Q: How does a helical binder grip a surface made mostly of β-strands, where backbone groups, threonines and hydrophobic side chains lie among acidic residues? The target is an (R)-hydratase from an Alphaproteobacteria bacterium, and the binder is an 83-residue minibinder.

Target: MSDVKEACLEDLKVGQSFTTINVVSDADIVKFSEVTGDVNPIHLDEAYAKDSIFGERIAHGMISAGYISAIFGTNFPGPGSIYLSQSLKFKAPVKIEDTVETTVIITELNERRKRVTLSCECKVGDTVVLTGEAQLMVPRGQN

Starting binder: SRLSPEEAAERARRIGRKQRRLEAQALTIASAIASAAEQARQDGPGDPGTQYLLRQIGEAIKRREEQARRLAQEVERFARALQ

The two are predicted to dock like this:
């Protein structure tokens, strides 16, 4: 948290991007199920998942969306941003221990209304696993 | 004595899945390095966001090295079980 920078609309411009990477561990999946109640056996039960079309356990798709949320609230634009909307399309499964690369890119900036639109993408290797679009309200910088 | 053909096939498939994960991790790391270079171009090399991504990349490289070492040991155990 010592590296967290408050959001500042004046620092943003179209085309600006931010990337993080995260490993989806077994512990993360268990925690997500406990906090959300999503106990679907495809995520938690090895025998059930082995018999599925996936052949093994898969992560909750919404975990990857959480990485998008973490960028906005912590890194870029950062604290003070207000999350207005998020669309999501789940393109491929994420497996236990996959490393997810999450990238957001500013596609539209309305300075008068303090609105920022961002494209969102999560990948594992070369495979896109999630796409989406977000809108945020970002405060102006302090004088 | 030795592994049945079915047991050997299952172990081989498990090893293959782990190798494919290492390959996907390498691709992710390469993509993240390219992203860090772009962020440094946009915001300067000392930018906190760029430094954060570089730390994550370093951790991912270390994790991949450890996983590769464990997989090599698993392959050695598999070879012995086939004797």
């Amino acid at each position: 948290m010592s590296d967290v920078k408050e959001a500042c609309l004046e620092d943003l411009k179209v085309g600006q991007s931010f990337t993080t990477i995260n490993v989806v561990s077994d512990a993360d999946i268990v925690k997500f199920s406990e906090v959300t109640g999503d106990v679907n056996p495809i995520h938690l039960d090895e025998a059930y998942a082995k018999d599925s079309i996936f052949g093994e356990r898969i992560a909750h798709g919404m975990i990857s969306a959480g990485y998008i949320s973490a960028i906005f609230g912590t890194n870029f634009p950062g604290p003070g941003s207000i999350y207005l909307s998020q669309s999501l399309k789940f393109k491929a499964p994420v497996k236990i221990e996959d490393t997810v690369e999450t990238t957001v890119i500013i596609t539209e900036l309305n300075e008068r209304r303090k609105r920022v639109t961002l494209s969102c993408e999560c990948k594992v290797g070369d495979t896109v696993v999630l796409t989406g679009e977000a809108q945020l309200m970002v405060p102006r910088g302090q004088n | 004595s030795r592994l049945s053909p079915e047991e050997a096939a299952e172990r081989a498939r498990r090893i293959g899945r782990k190798q494919r994960r290492l390959e996907a991790q390498a691709l992710t790391i390469a993509s993240a390095i390219a992203s860090a270079a772009e962020q440094a171009r946009q915001d300067g090399p000392g930018d906190p966001g760029t430094q954060y991504l570089l730390r994550q990349i370093g951790e991912a490289i270390k994790r991949r090295e450890e996983q590769a070492r464990r997989l090599a040991q698993e392959v050695e155990r598999f070879a012995r079980a086939l004797q």

A: It has to cover nonpolar surface while finding partners for the polar groups it buries. Every structure and outcome here is computed, and none is measured. Each round is compared with the incumbent, the best design so far.

Q: The first round pairs R17->M with L53->M. Binder R17, in helix 1, grazes target E56, while L53, in helix 2, rests on target T19 and T20. Does the pair disrupt association?

A: Yes, predicted association is severely disrupted, and no reliable binding arrangement emerges. Losing a charge or loosening the leucine's fit could be responsible, but the swaps cannot be judged separately.

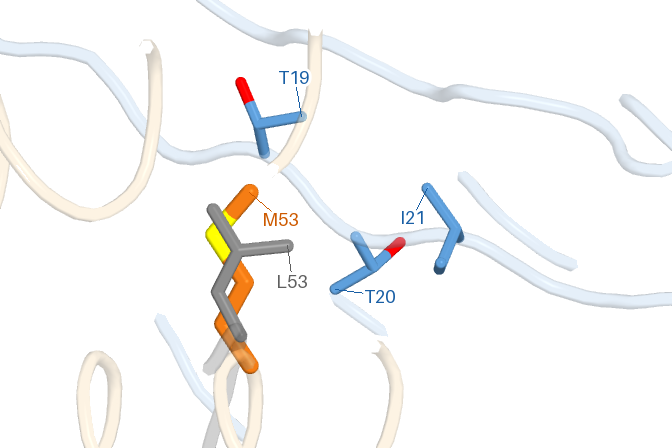
Binder L53->M beside target T19, T20 and I21, with the old side chain gray, the new one orange and target residues blue. Each close-up shows one of several predicted models, with close polar atoms joined by dashes; a bond that most other predictions lack is treated as absent in the text.

Q: Binder S35, in helix 1, lies against target T19 and hydrogen-bonds to E101. Can I order S35->G without worrying about losing binding?

A: No, predicted binding drops sharply. Glycine keeps no steady contact, and binder L27, S31 and Q42 also lose interactions. Removing the side chain probably leaves a gap over target T19 and makes the helix floppier.

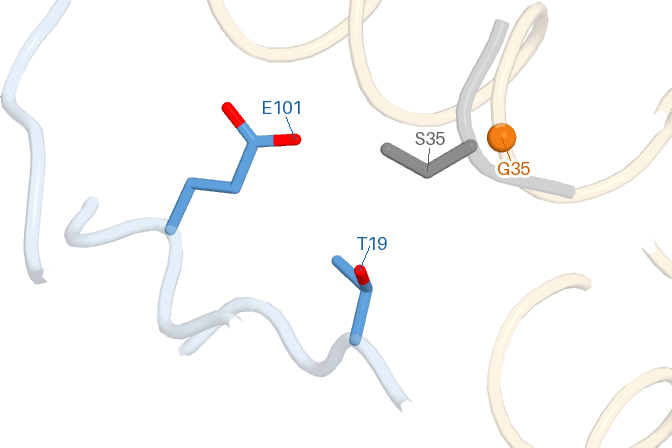
Binder S35->G with target T19 and E101.

Q: Binder Q56, in helix 2, covers target T20 and I21 and hydrogen-bonds to the I21 backbone. Does Q56->Y undermine what the incumbent does well?

A: Yes, badly, in the prediction. The binder finds no convincing placement. A bulky ring probably cannot reproduce the amide's fit against the strand.

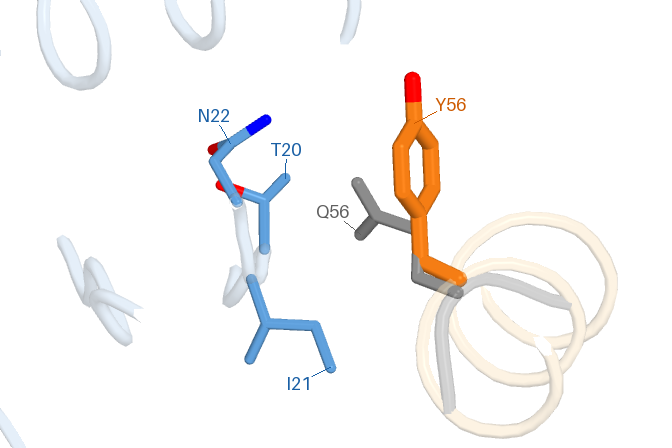
Binder Q56->Y, overlaid on the earlier design's pose, with target T20, I21 and N22.

Q: Does Q56->N, a shorter amide at that same backbone contact, improve complementarity?

A: No, predicted binding worsens. Asparagine keeps its contacts with target I21 and hydrogen-bonds to T20, and binder Q67 gains a bond to target E97. However, binder L27, S31 and S35 lose contacts. The shorter reach may shift how the helices sit.

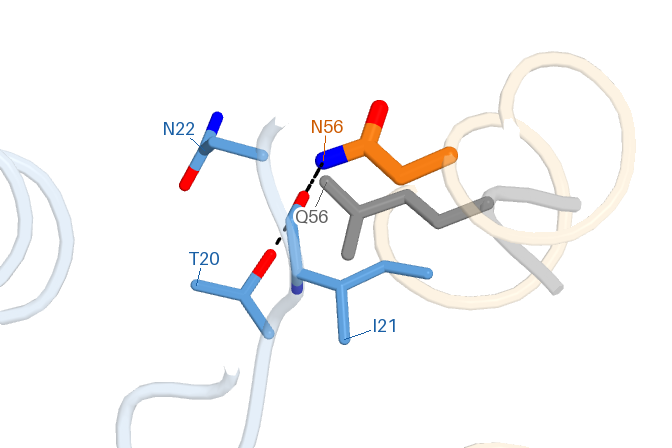
Binder Q56->N with target T20, I21 and N22.

Q: Binder Q67, further along helix 2, only brushes target E97. Does Q67->F improve binding, or is it a liability?

A: Neither; it is predicted to be neutral, so the incumbent stays. Phenylalanine also just brushes target E97, which suggests a peripheral position. Binder L27, S31 and Q42 lose contacts at no evident cost.

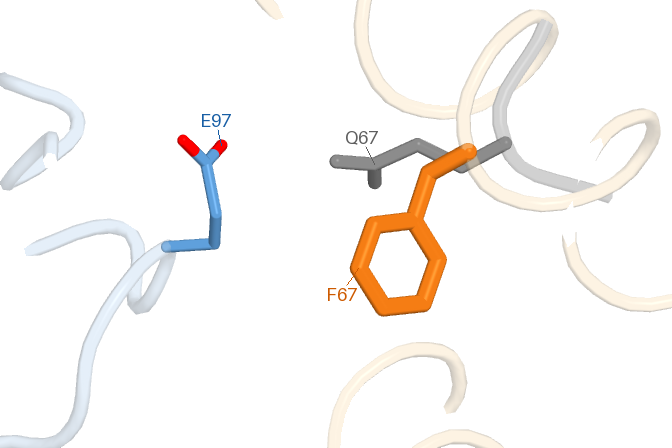
Binder Q67->F with target E97.

Q: Binder P48, in helix 2, makes only glancing contact with target D3. How do you rate P48->R?

A: Neutral, by the prediction, and it is not kept. Arginine hydrogen-bonds to the target's D3 backbone, while binder Q42 loses its bonds to target S17. The gain and loss may cancel.

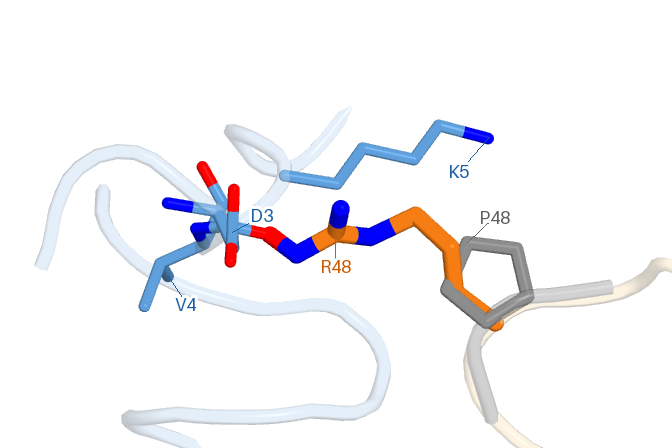
Binder P48->R with target D3, V4 and K5.

Q: Back to binder L53, which sits on target T19 and T20. Does L53->I on its own disrupt association?

A: Yes, computed association weakens. Isoleucine holds target T19 but lets go of T20, and binder L27, S31 and S35 lose contacts. Branching nearer the backbone probably keeps it from spanning both threonines.

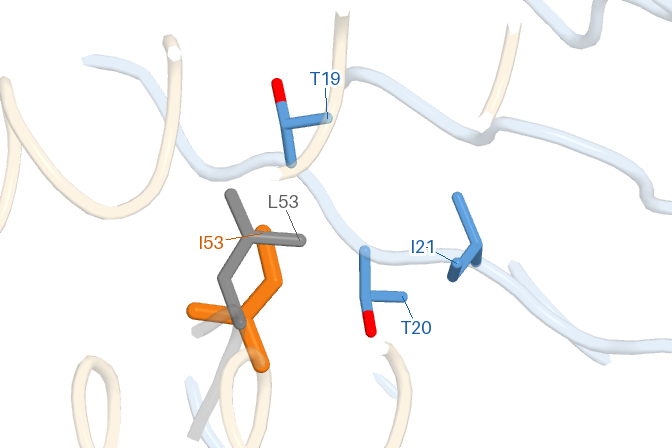
Binder L53->I with target T19, T20 and I21.

Q: Binder L27, in helix 1, leans on the target loop at G125 and D126. Can I order L27->I without risking binding?

A: Yes, binding is predicted to improve, and this becomes the incumbent. Isoleucine touches the same loop residues, while the bonds from binder S31 to target K123 and binder S35 to target E101 disappear. Its shape may suit the loop better, but the contacts do not explain the gain.

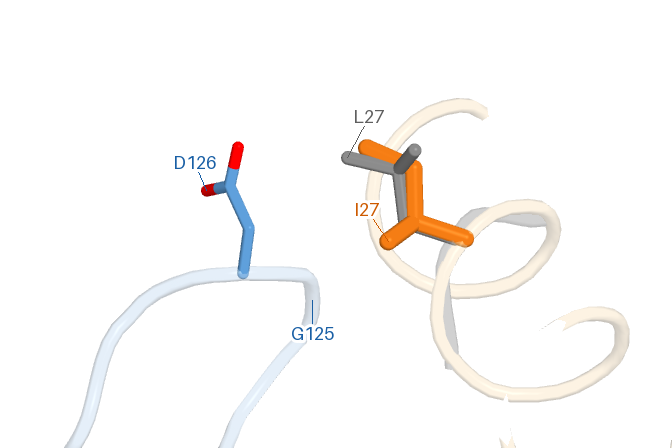
Binder L27->I with target G125 and D126.

Q: Binder Q39, in helix 1, starts out against target F18, with a hydrogen bond to the T19 backbone. Does Q39->M undermine the incumbent?

A: Yes, predicted binding falls steeply, with no dependable docking. Methionine cannot replace the amide's hydrogen bond, and in this sequence nothing seems to compensate.

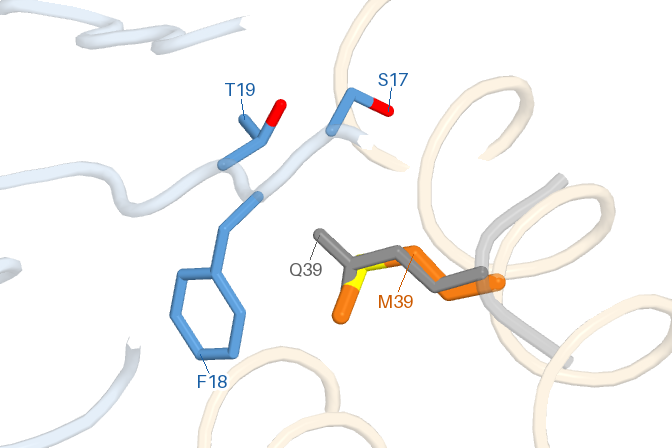
Binder Q39->M, overlaid on the earlier design's pose, with target S17, F18 and T19.

Q: Binder Y52, in helix 2, presses on target T20 and N75. Does Y52->L improve complementarity?

A: Yes, modelled binding improves, and the incumbent now carries I27 and L52. Leucine hardly reaches either target residue, but binder R21 gains a hydrogen bond to the target's I96 backbone. Removing the ring may let the binder settle more comfortably.

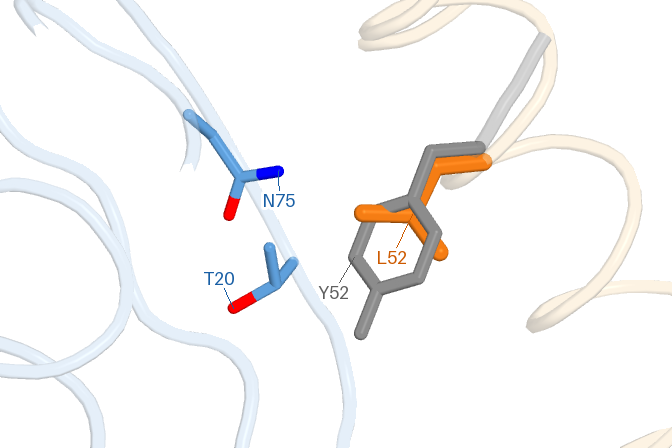
Binder Y52->L with target T20 and N75.

Q: Next come S35->A and Q56->M together. Binder S35 now just rests on target T19, while Q56 covers target T20 and I21 and bonds to the I21 backbone. Is the pair an improvement or a liability?

A: It is a large predicted liability. Both new residues keep the packing, but the backbone hydrogen bond is gone. That loss is a plausible cause, although this round does not isolate it.

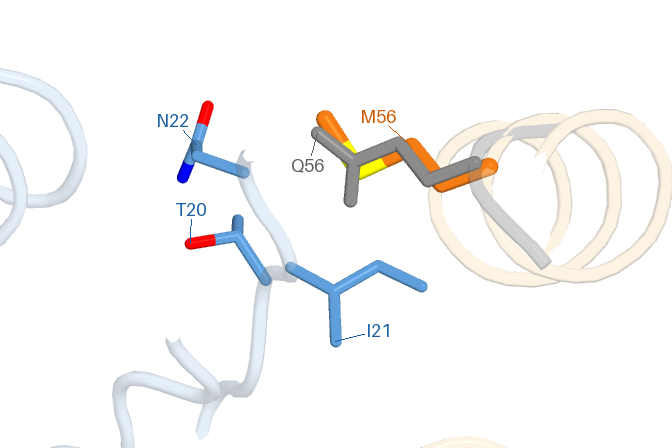
Binder Q56->M with target T20, I21 and N22.

Q: Binder E10, early in helix 1, forms a salt bridge with target K50. How do you rate E10->D?

A: Most likely neutral in its predicted effect, so the incumbent stands. Aspartate keeps the salt bridge, suggesting that either acid can reach. Binder R21 loses its bond to target I96 without apparent penalty.

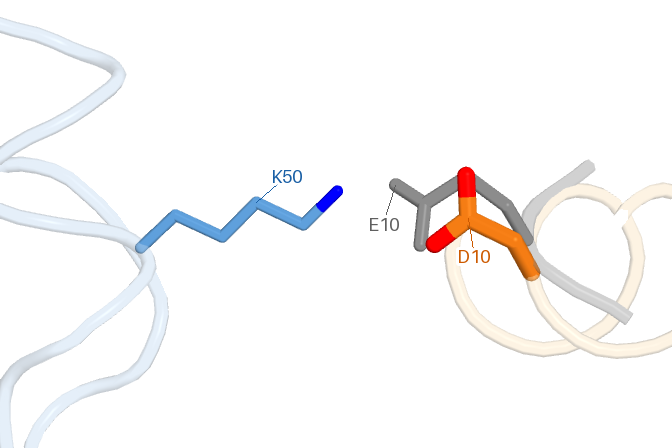
Binder E10->D with target K50.

Q: In the incumbent, binder R21 in helix 1 bonds to the target's I96 backbone and lies against E97. Does R21->H disrupt association?

A: No, predicted association is about the same, and the swap is not carried forward. Histidine still lies against target E97 and bonds to that residue's backbone instead. One backbone bond seems to stand in for the other.

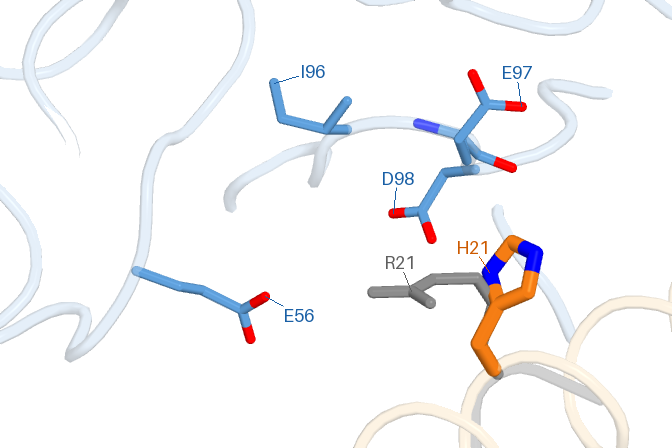
Binder R21->H with target E56, I96, E97 and D98.

Q: Take A9->R with S31->F, both in helix 1. Binder A9 has no lasting target contact, and S31 hydrogen-bonds to target E101. Can I order the pair without losing binding?

A: No, predicted binding drops heavily, and no credible complex forms. A large ring replacing a small hydroxyl beside a carboxylate is the likelier culprit, but the arginine cannot be cleared.

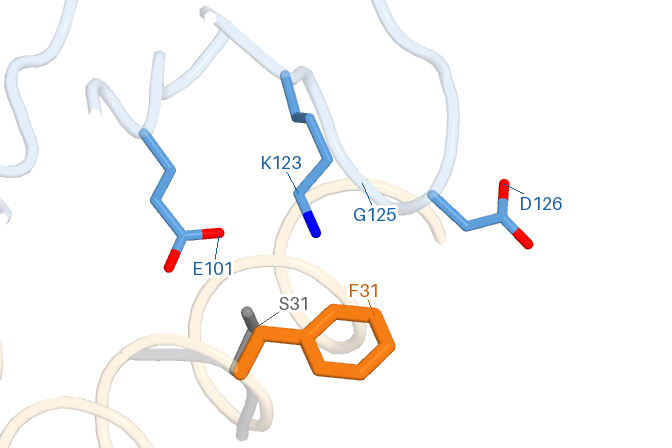
Binder S31->F, overlaid on the earlier design's pose, with target E101, K123, G125 and D126.

Q: Binder I27 sits against target G125 and D126. Does I27->Q undermine what the incumbent does well?

A: Yes, predicted binding declines. Glutamine stays on target G125 but trades packing on D126 for a bond to its backbone, and binder Q42 slips off target Q16. The loop seems to prefer compact nonpolar cover to an added hydrogen bond.

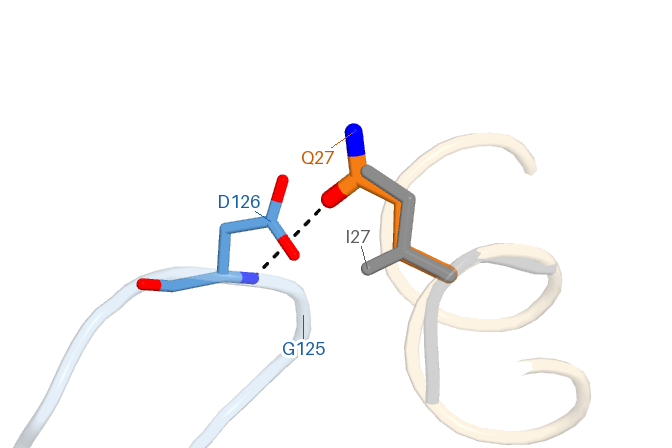
Binder I27->Q with target G125 and D126.

Q: Now combine S35->A with Q39->M. Binder S35 rests on target T19, and Q39 bonds to that residue's backbone. Does the pair improve complementarity?

A: Yes, predicted binding improves, and both swaps join the incumbent. Alanine stays on target T19, and methionine covers F18 and T19. Binder Q42 gains a bond to target S17, while binder R21 loses hold of target I96 and E97.

The two new side chains, a helical turn apart, may form one nonpolar patch. Methionine fares badly in the earlier sequence, which has both S35 and Y52, so either difference could matter. Alanine's presence here also points suspicion at Q56->M in their earlier pairing.

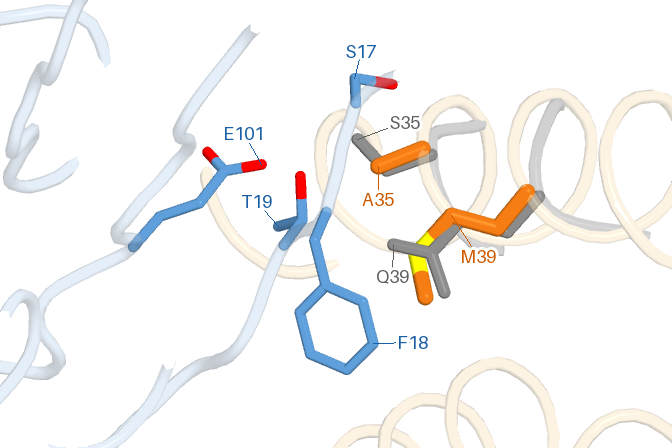
Binder Q39->M and S35->A with target S17, F18, T19 and E101.

Q: Binder R63, in helix 2, lies on target V23 and holds E97 through a salt bridge and a backbone hydrogen bond. Does R63->E improve binding, or is it a liability?

A: It is a severe predicted liability, leaving no trustworthy pose. Reversing the charge probably turns attraction to target E97 into repulsion. The incumbent stays.

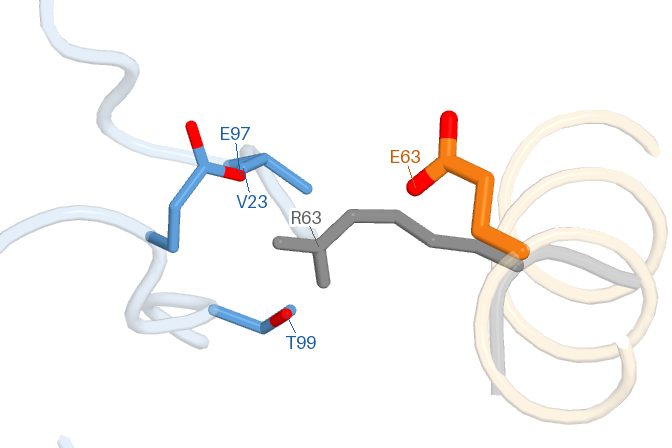
Binder R63->E, overlaid on the earlier design's pose, with target V23, E97 and T99.

Q: Which design is best overall?

A: The one carrying L27->I, S35->A, Q39->M and Y52->L. It is predicted to bind far better than the start, with a confidently modelled interface.

Final binder: SRLSPEEAAERARRIGRKQRRLEAQAITIASAIAAAAEMARQDGPGDPGTQLLLRQIGEAIKRREEQARRLAQEVERFARALQ

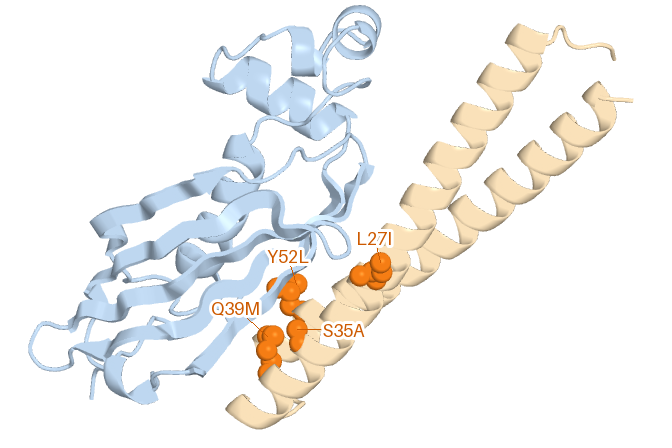
The whole final complex, with the target pale blue, the binder pale orange and the side chains that differ from the start as orange spheres.

Q: What does this target want from a binder?

A: The predictions favor close-fitting nonpolar cover along the target strand from F18 to I21, supplied by binder A32, A35, M39 and L53, with M39 favored only in the company of A35 and L52. They also favor isoleucine at binder position 27, against the target's G125 and D126 loop, and leucine over tyrosine at binder position 52.

Polar groups hold the flanks. Binder Q56 offers an amide of suitable length to the target's I21 backbone, and binder R63 offers a positive charge to target E97. Binder S31 bonds to target E101, while binder T28 and Q42, neither varied here, bond to target G125 and S17. Binder positions 10, 21, 48 and 67 tolerate the swaps tried without gaining from them.

On the binder, the predictions argue against glycine at 35, glutamine at 27, isoleucine at 53, an acid at 63, a ring or shorter amide at 56 and, less certainly, bulk at 31. They favor judging neighboring side chains together, since the same swap can hurt in one sequence and belong to an improvement in another.